# Side-chain replacements in a minibinder against a DUF503 domain-containing protein

The target is a bacterial DUF503 domain-containing protein.

Target sequence: MVIGVCRFELVLEDNCSLKGKRSVIRPLVAHVRQRFNVAIAEVDDHDDWERAVLGFAVVSTDAAQTSRMVQSVIDFIDKDADAALGFYEVEHIHAF

Starting binder sequence: REYDLAGFTPAQAESFRFLADRYERALREDGDEKRARRYLSALERIARMAGFENPKAVVEQLLS

A model of the two together, with the target as the first chain:
Amino acid sequence: MVIGVCRFELVLEDNCSLKGKRSVIRPLVAHVRQRFNVAIAEVDDHDDWERAVLGFAVVSTDAAQTSRMVQSVIDFIDKDADAALGFYEVEHIHAF
Amino acid sequence: REYDLAGFTPAQAESFRFLADRYERALREDGDEKRARRYLSALERIARMAGFENPKAVVEQLLS
């Protein structure tokens, strides 16, 4: 079993409030959950207006499939978010 | 496209390549200056994370 985990940043350059941040983050999270079988959440910097830090995880059978799934989610986030995708990093966790 | 990413970790390099491609698409294909500026800021942040003293200059050189 392989778990793909990704931690990513969104840059909210024109945002000036936490309410505005939630208005960007909540629809993205909902759209990702609707399109992909992944767990996703904001995982850090909750009080930062200009940047969001999120994470998602996928479960798969092998590293190659896991990598393709992670890339598909990242590509979707880049297109769907009302914000710019920033730094992201991916890990594979081999279990069992 | 190849970039000279000496001094970046593998994760930083992977993210840089992805974002640089998106930066060029935003400028060339979409003409979206606001989105391009957002990607450029993200690239500068990666260069800063990698420890460069002048991240903006490094990114400008890498993209030129």

All structures here are computer models, and every effect on binding is predicted from them rather than measured.

## S15I

Ser15, in the binder's first helix, rests against target Phe87 and Tyr88 and hydrogen-bonds to the Tyr88 backbone. Computed against the starting design, S15I is strongly negative for binding. The mutant has no reliable placement on the target, perhaps because a larger side chain cannot fit so close to this strand.

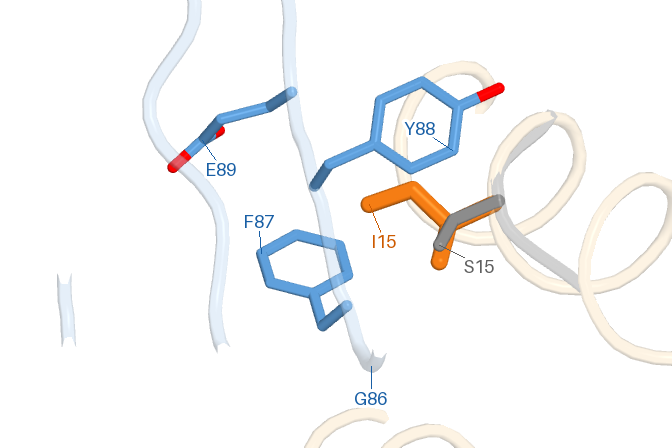
S15I overlaid on the earlier pose near target Phe87 and Tyr88, with the old side chain gray, the new one orange and target residues blue. Throughout, dashed lines are the polar contacts of just the one model drawn; a bond that most other predictions lack is treated as absent in the text.

## F18R

Binder Phe18, a turn further along, touches target Ile74, Asp78, Leu85 and Tyr88. F18R registers as a large predicted improvement on the starting design and is carried forward. Arg18 still lies against Leu85 and Tyr88, and adds hydrogen bonds to the backbone of Leu85 and Gly86. The gain probably comes from satisfying exposed backbone carbonyls, which a phenyl ring cannot do.

Elsewhere, binder Ala11 and Gln12 meet target Phe87, and binder Arg38 pairs with target Asp82. Binder Ser15 and Arg22 lose their links to target Tyr88 and Asp75, respectively.

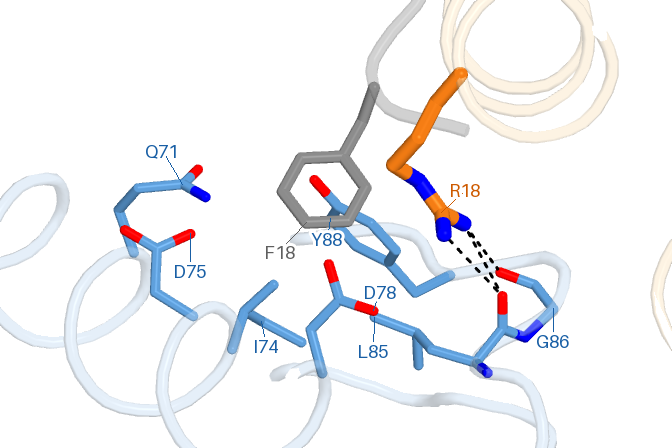
F18R beside target Asp78, Leu85, Gly86 and Tyr88.

## S15Y

Binder Ser15 now touches only target Phe87. S15Y is expected to leave the binder holding the target far less tightly than the best design so far. No dependable complex emerges. As with isoleucine, the likely cause is a lack of room, which keeping a hydroxyl group would not remedy.

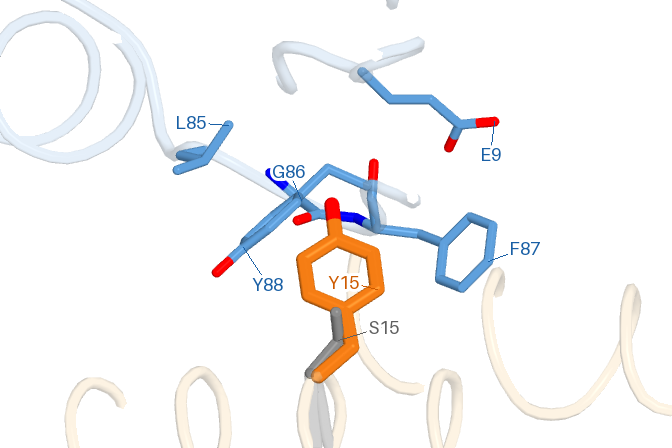
S15Y overlaid on the earlier pose near target Gly86, Phe87 and Tyr88.

## Y39R

Tyr39, in the binder's second helix, leans on target Ala84. The replacement modeled here is Y39R, and it appears to impair binding severely. The binder's position becomes uncertain, and a flexible, charged side chain may cover the small nonpolar alanine less well than a ring does.

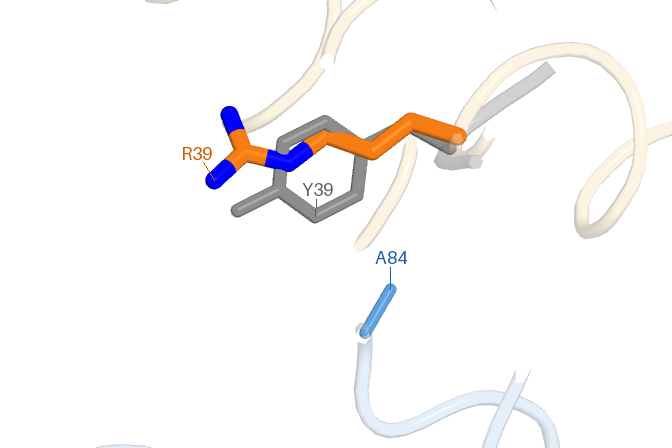
Y39R overlaid on the earlier pose near target Ala84.

## R45K

Binder Arg45, in the second helix, forms a salt bridge with target Glu9 near the like charge of target Arg51. If R45K is introduced, the predicted verdict for binding is impairment.

Lys45 keeps the bridge but sits close to both Arg7 and Arg51 of the target. Binder Arg22 trades target Asp78 for Glu13 and Ala84, and binder Asp32 approaches the like-charged target Asp14. Binder Ala11 and Arg38 part from target Phe87 and Asp82, respectively. These scattered changes suggest that the whole binder shifts to a poorer position.

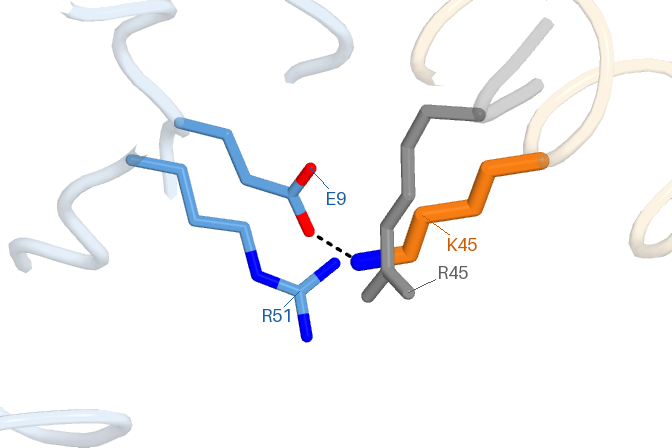
R45K beside target Glu9 and Arg51.

## L19Q/R38I

Binder Leu19, in the first helix, covers target Gly86. Binder Arg38, in the second, forms salt bridges with target loop residues Asp14 and Asp82 and touches Ala83. L19Q/R38I leaves the design a much weaker predicted binder, with no well-defined binding mode. A polar amide over the glycine or a branched side chain against the loops could be responsible, but the pair does not separate them.

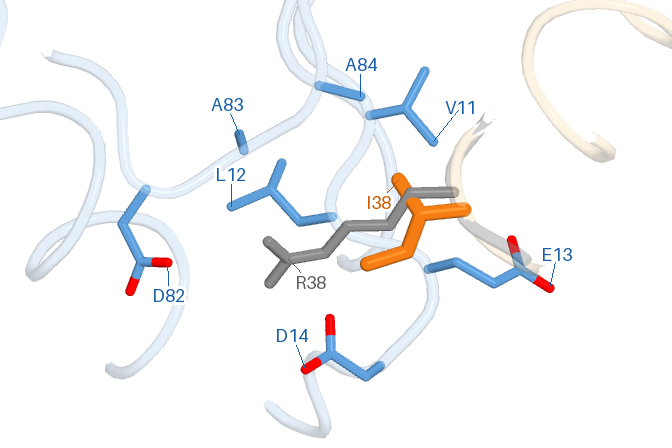
R38I overlaid on the earlier pose near target Asp14, Asp82 and Ala83.

## R18K

Binder Arg18 hydrogen-bonds to the target backbone at Leu85 and Gly86 and contacts Leu85 and Tyr88. Compared with the best design so far, R18K is computed to be strongly negative for binding. The mutant cannot be placed with confidence, so positive charge alone seems insufficient. Lysine offers neither arginine's spread of hydrogen-bond donors nor the flat packing surface of the original phenylalanine.

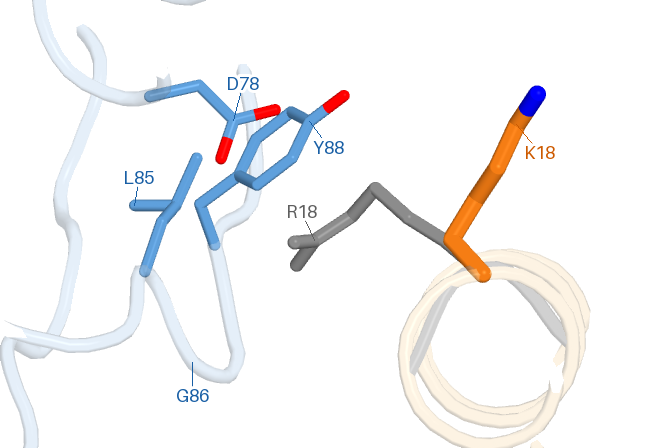
R18K overlaid on the earlier pose near target Leu85 and Gly86.

## R18M/S41T

This mutant replaces the backbone-binding Arg18 together with Ser41, a residue of the binder's second helix that hydrogen-bonds to target Glu13. R18M/S41T is a large predicted regression from the best design so far. Its contacts cannot be assigned. Methionine's inability to donate side-chain hydrogen bonds is a plausible cause, although threonine may contribute.

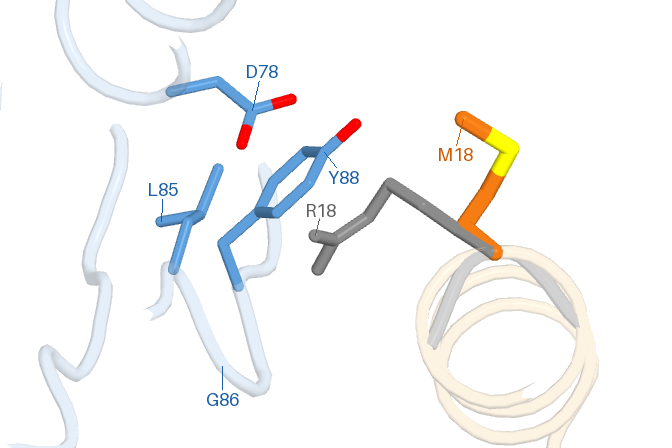
R18M overlaid on the earlier pose near target Leu85, Gly86 and Tyr88.

## R38F

Binder Arg38 reaches target Asp14, Asp82 and Ala83. On its own, R38F is expected to make the binder grip the target much less tightly. No trustworthy arrangement is found. The salt bridges are necessarily forfeited, and a rigid ring may be unable to settle between the two loops and make useful contacts in their place.

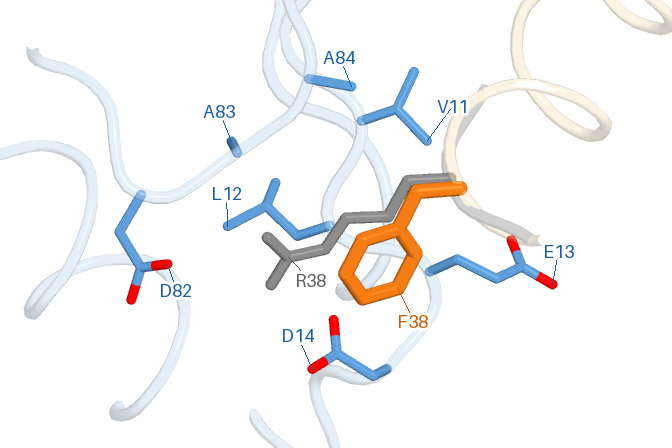
R38F overlaid on the earlier pose near target Asp14, Asp82 and Ala83.

## Q12E/R45Y

Binder Gln12, in the first helix, touches target Phe87, while binder Arg45 pairs with target Glu9. When Q12E/R45Y is modeled, it appears to impair binding greatly. The interface is left unresolved. Tyrosine cannot keep the salt bridge, and glutamate would put a negative charge beside an aromatic ring, so either replacement might be costly.

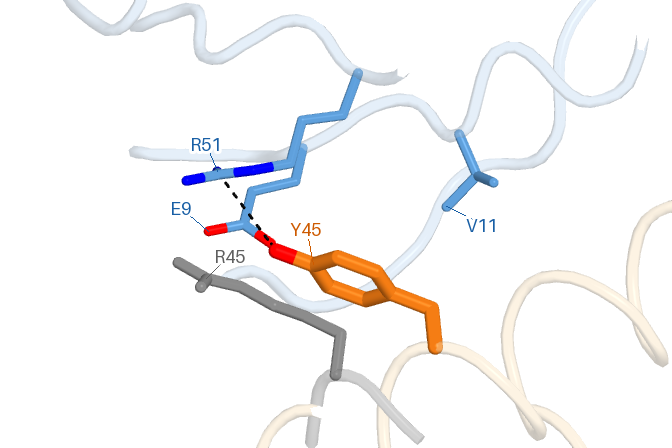
R45Y beside target Glu9, Val11 and Arg51.

## L19Y/I46S

Binder Leu19 and Ile46, one from each helix, cover target Gly86 and Phe87, respectively. With L19Y/I46S introduced, the computed verdict is severe impairment of binding. The mutant finds no convincing position. Tyrosine may crowd the strand, serine may leave the phenyl ring less covered, or both effects may operate.

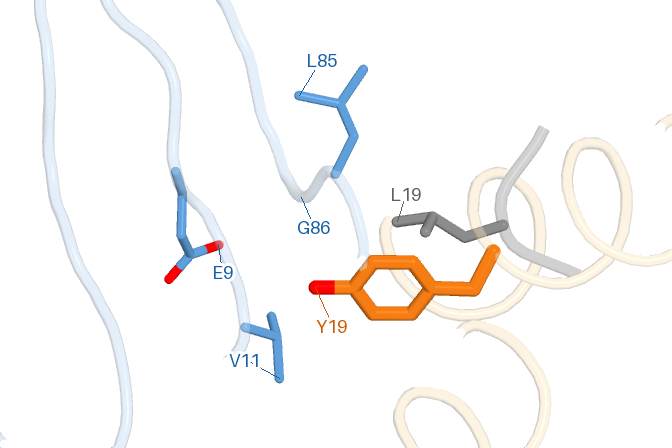
L19Y beside target Glu9, Val11, Leu85 and Gly86.

## R37E/M49D

In the binder's second helix, Arg37 lies against target Glu13 and Met49 against target Phe87. R37E/M49D is predicted to make a far weaker binder. There is no reliable complex to inspect, but both acids seem ill suited: one would face an acidic loop and the other a nonpolar ring.

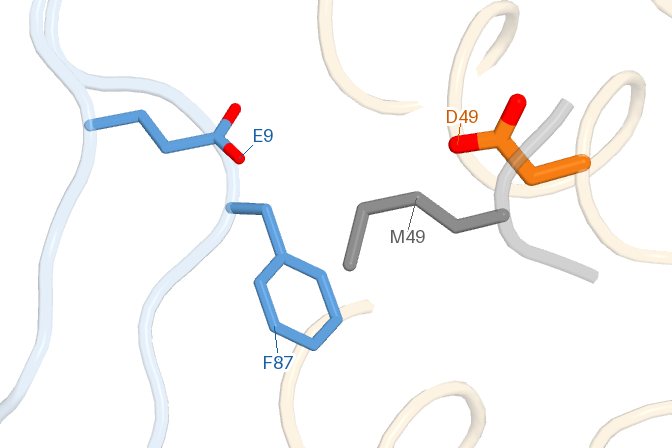
M49D beside target Glu9 and Phe87.

## Y39M

Binder Tyr39, which rests on target Ala84, is here exchanged for a nonpolar chain. Y39M computes as strongly negative for binding relative to the best design so far, and its placement is uncertain. Since arginine and methionine both fare badly, the position probably depends on tyrosine's ring, its hydroxyl group or both.

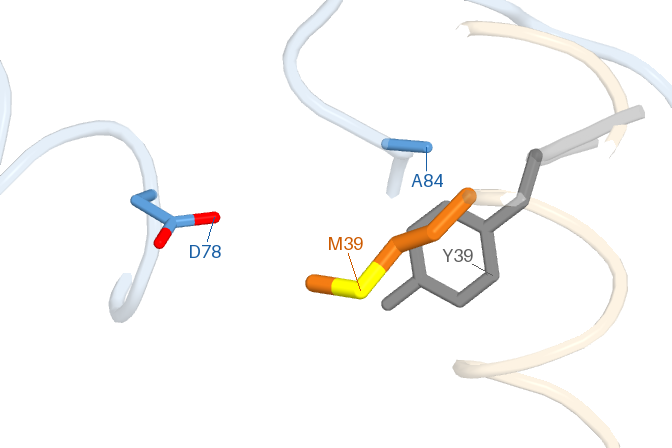
Y39M beside target Asp78 and Ala84.

## A11R/M49I

Binder Ala11 and Met49 touch target Phe87 from different helices. A11R/M49I amounts to a large predicted step back from the best design so far, without a settled binding mode. Arginine may be too large for the alanine's site, or isoleucine may lack methionine's reach, but neither is tested alone.

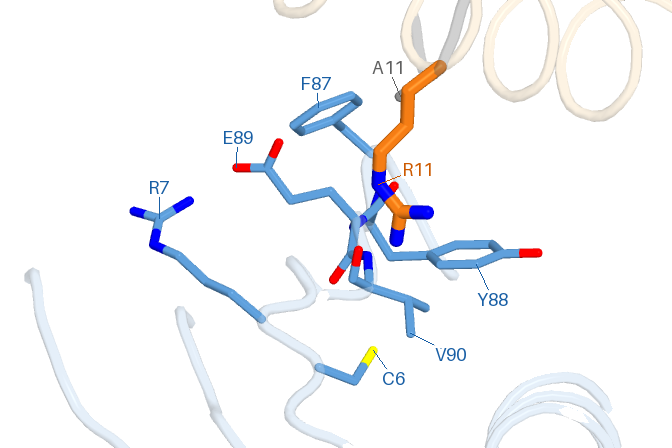
A11R overlaid on the earlier pose near target Arg7, Phe87 and Glu89.

## E14R/R22H

In the binder's first helix, Glu14 has no lasting contact with the target, whereas Arg22 forms a salt bridge with Asp78 on a target helix. E14R/R22H is expected to leave the binder holding the target more tightly, and both replacements are carried forward.

His22 hydrogen-bonds to Asp78 and rests against it, and binder Arg18 now touches the same aspartate. The shorter histidine may make room for that approach. Arg14 stays clear of the target, so the contacts do not explain any part it plays, though it could act through overall charge.

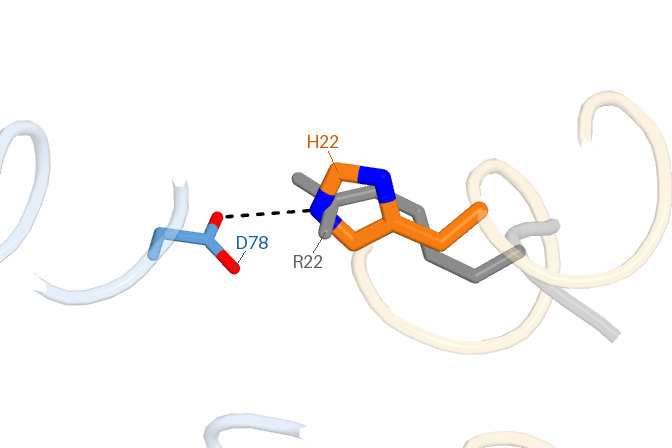
R22H beside target Asp78.

## R38M/S41V

Binder Arg38 forms salt bridges with target Asp14 and Asp82, hydrogen-bonds to the Asp82 backbone and touches Ala83. Binder Ser41 touches and hydrogen-bonds to target Glu13. The pair modeled here is R38M/S41V, and it appears to enhance binding, so both replacements are kept.

Met38 lies against target Val11, Leu12, Glu13 and Ala83, and Val41 joins it on Val11. Binder Arg35 gains a hydrogen bond to the Ala83 backbone, while binder Arg37 takes over from Lys34 in pairing with target Asp14. Nonpolar packing probably compensates for the lost polar bonds, helped by these neighbors, but the credit cannot be divided between the replacements.

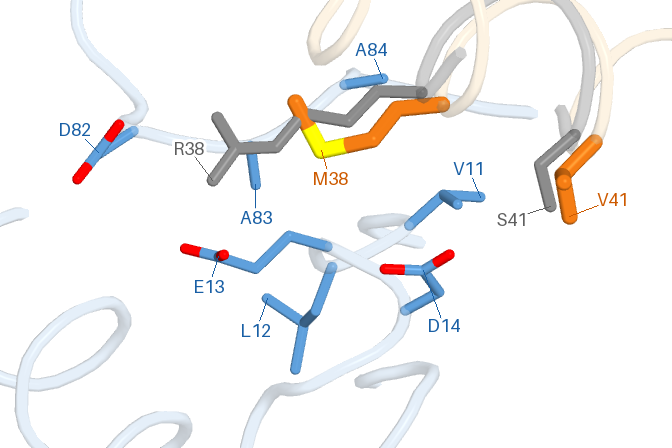
R38M/S41V beside target Val11, Leu12, Glu13 and Ala83.

## F18R with E14R/R22H and R38M/S41V

The best design overall carries E14R/F18R/R22H/R38M/S41V. It has a confidently modeled interface and is predicted to bind far better than the starting design.

Final binder sequence: REYDLAGFTPAQARSFRRLADHYERALREDGDEKRARMYLVALERIARMAGFENPKAVVEQLLS

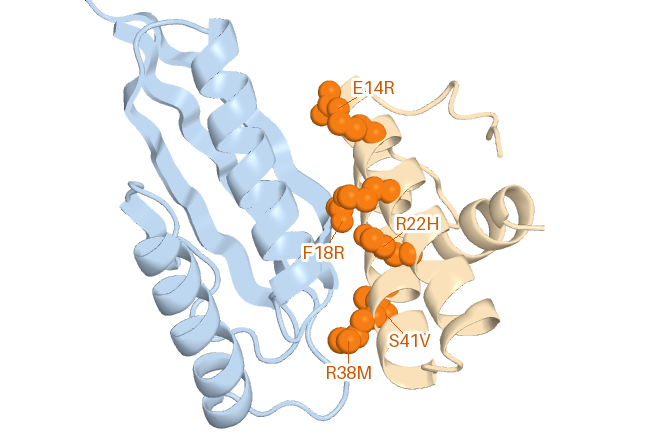
The whole final complex, with the target pale blue, the binder pale orange and the side chains of E14R/F18R/R22H/R38M/S41V as orange spheres.

The predictions favor a binder that engages the target strand from Ala84 to Phe87 through both hydrogen bonds and close packing. The clearest preference is for arginine at binder position 18, which bonds to the backbone of Leu85 and Gly86 and, in the final model, forms a salt bridge with target Asp78. Single replacements also support a small serine at 15 beside target Phe87, tyrosine at 39 over target Ala84 and arginine at 45 opposite target Glu9.

Paired replacements give less direct support for histidine at binder position 22 against target Asp78, and for flexible methionine at 38 with valine at 41 around target Val11. They also suggest keeping binder Leu19 over target Gly86, and binder Ala11, Gln12 and Met49 around target Phe87.

The predictions disfavor bulk at binder position 15, lysine in place of arginine at 18 or 45, flexible chains at 39 and phenylalanine at 38. More tentatively, they argue against acidic side chains facing target Phe87 or the loop bearing Glu13 and Asp14.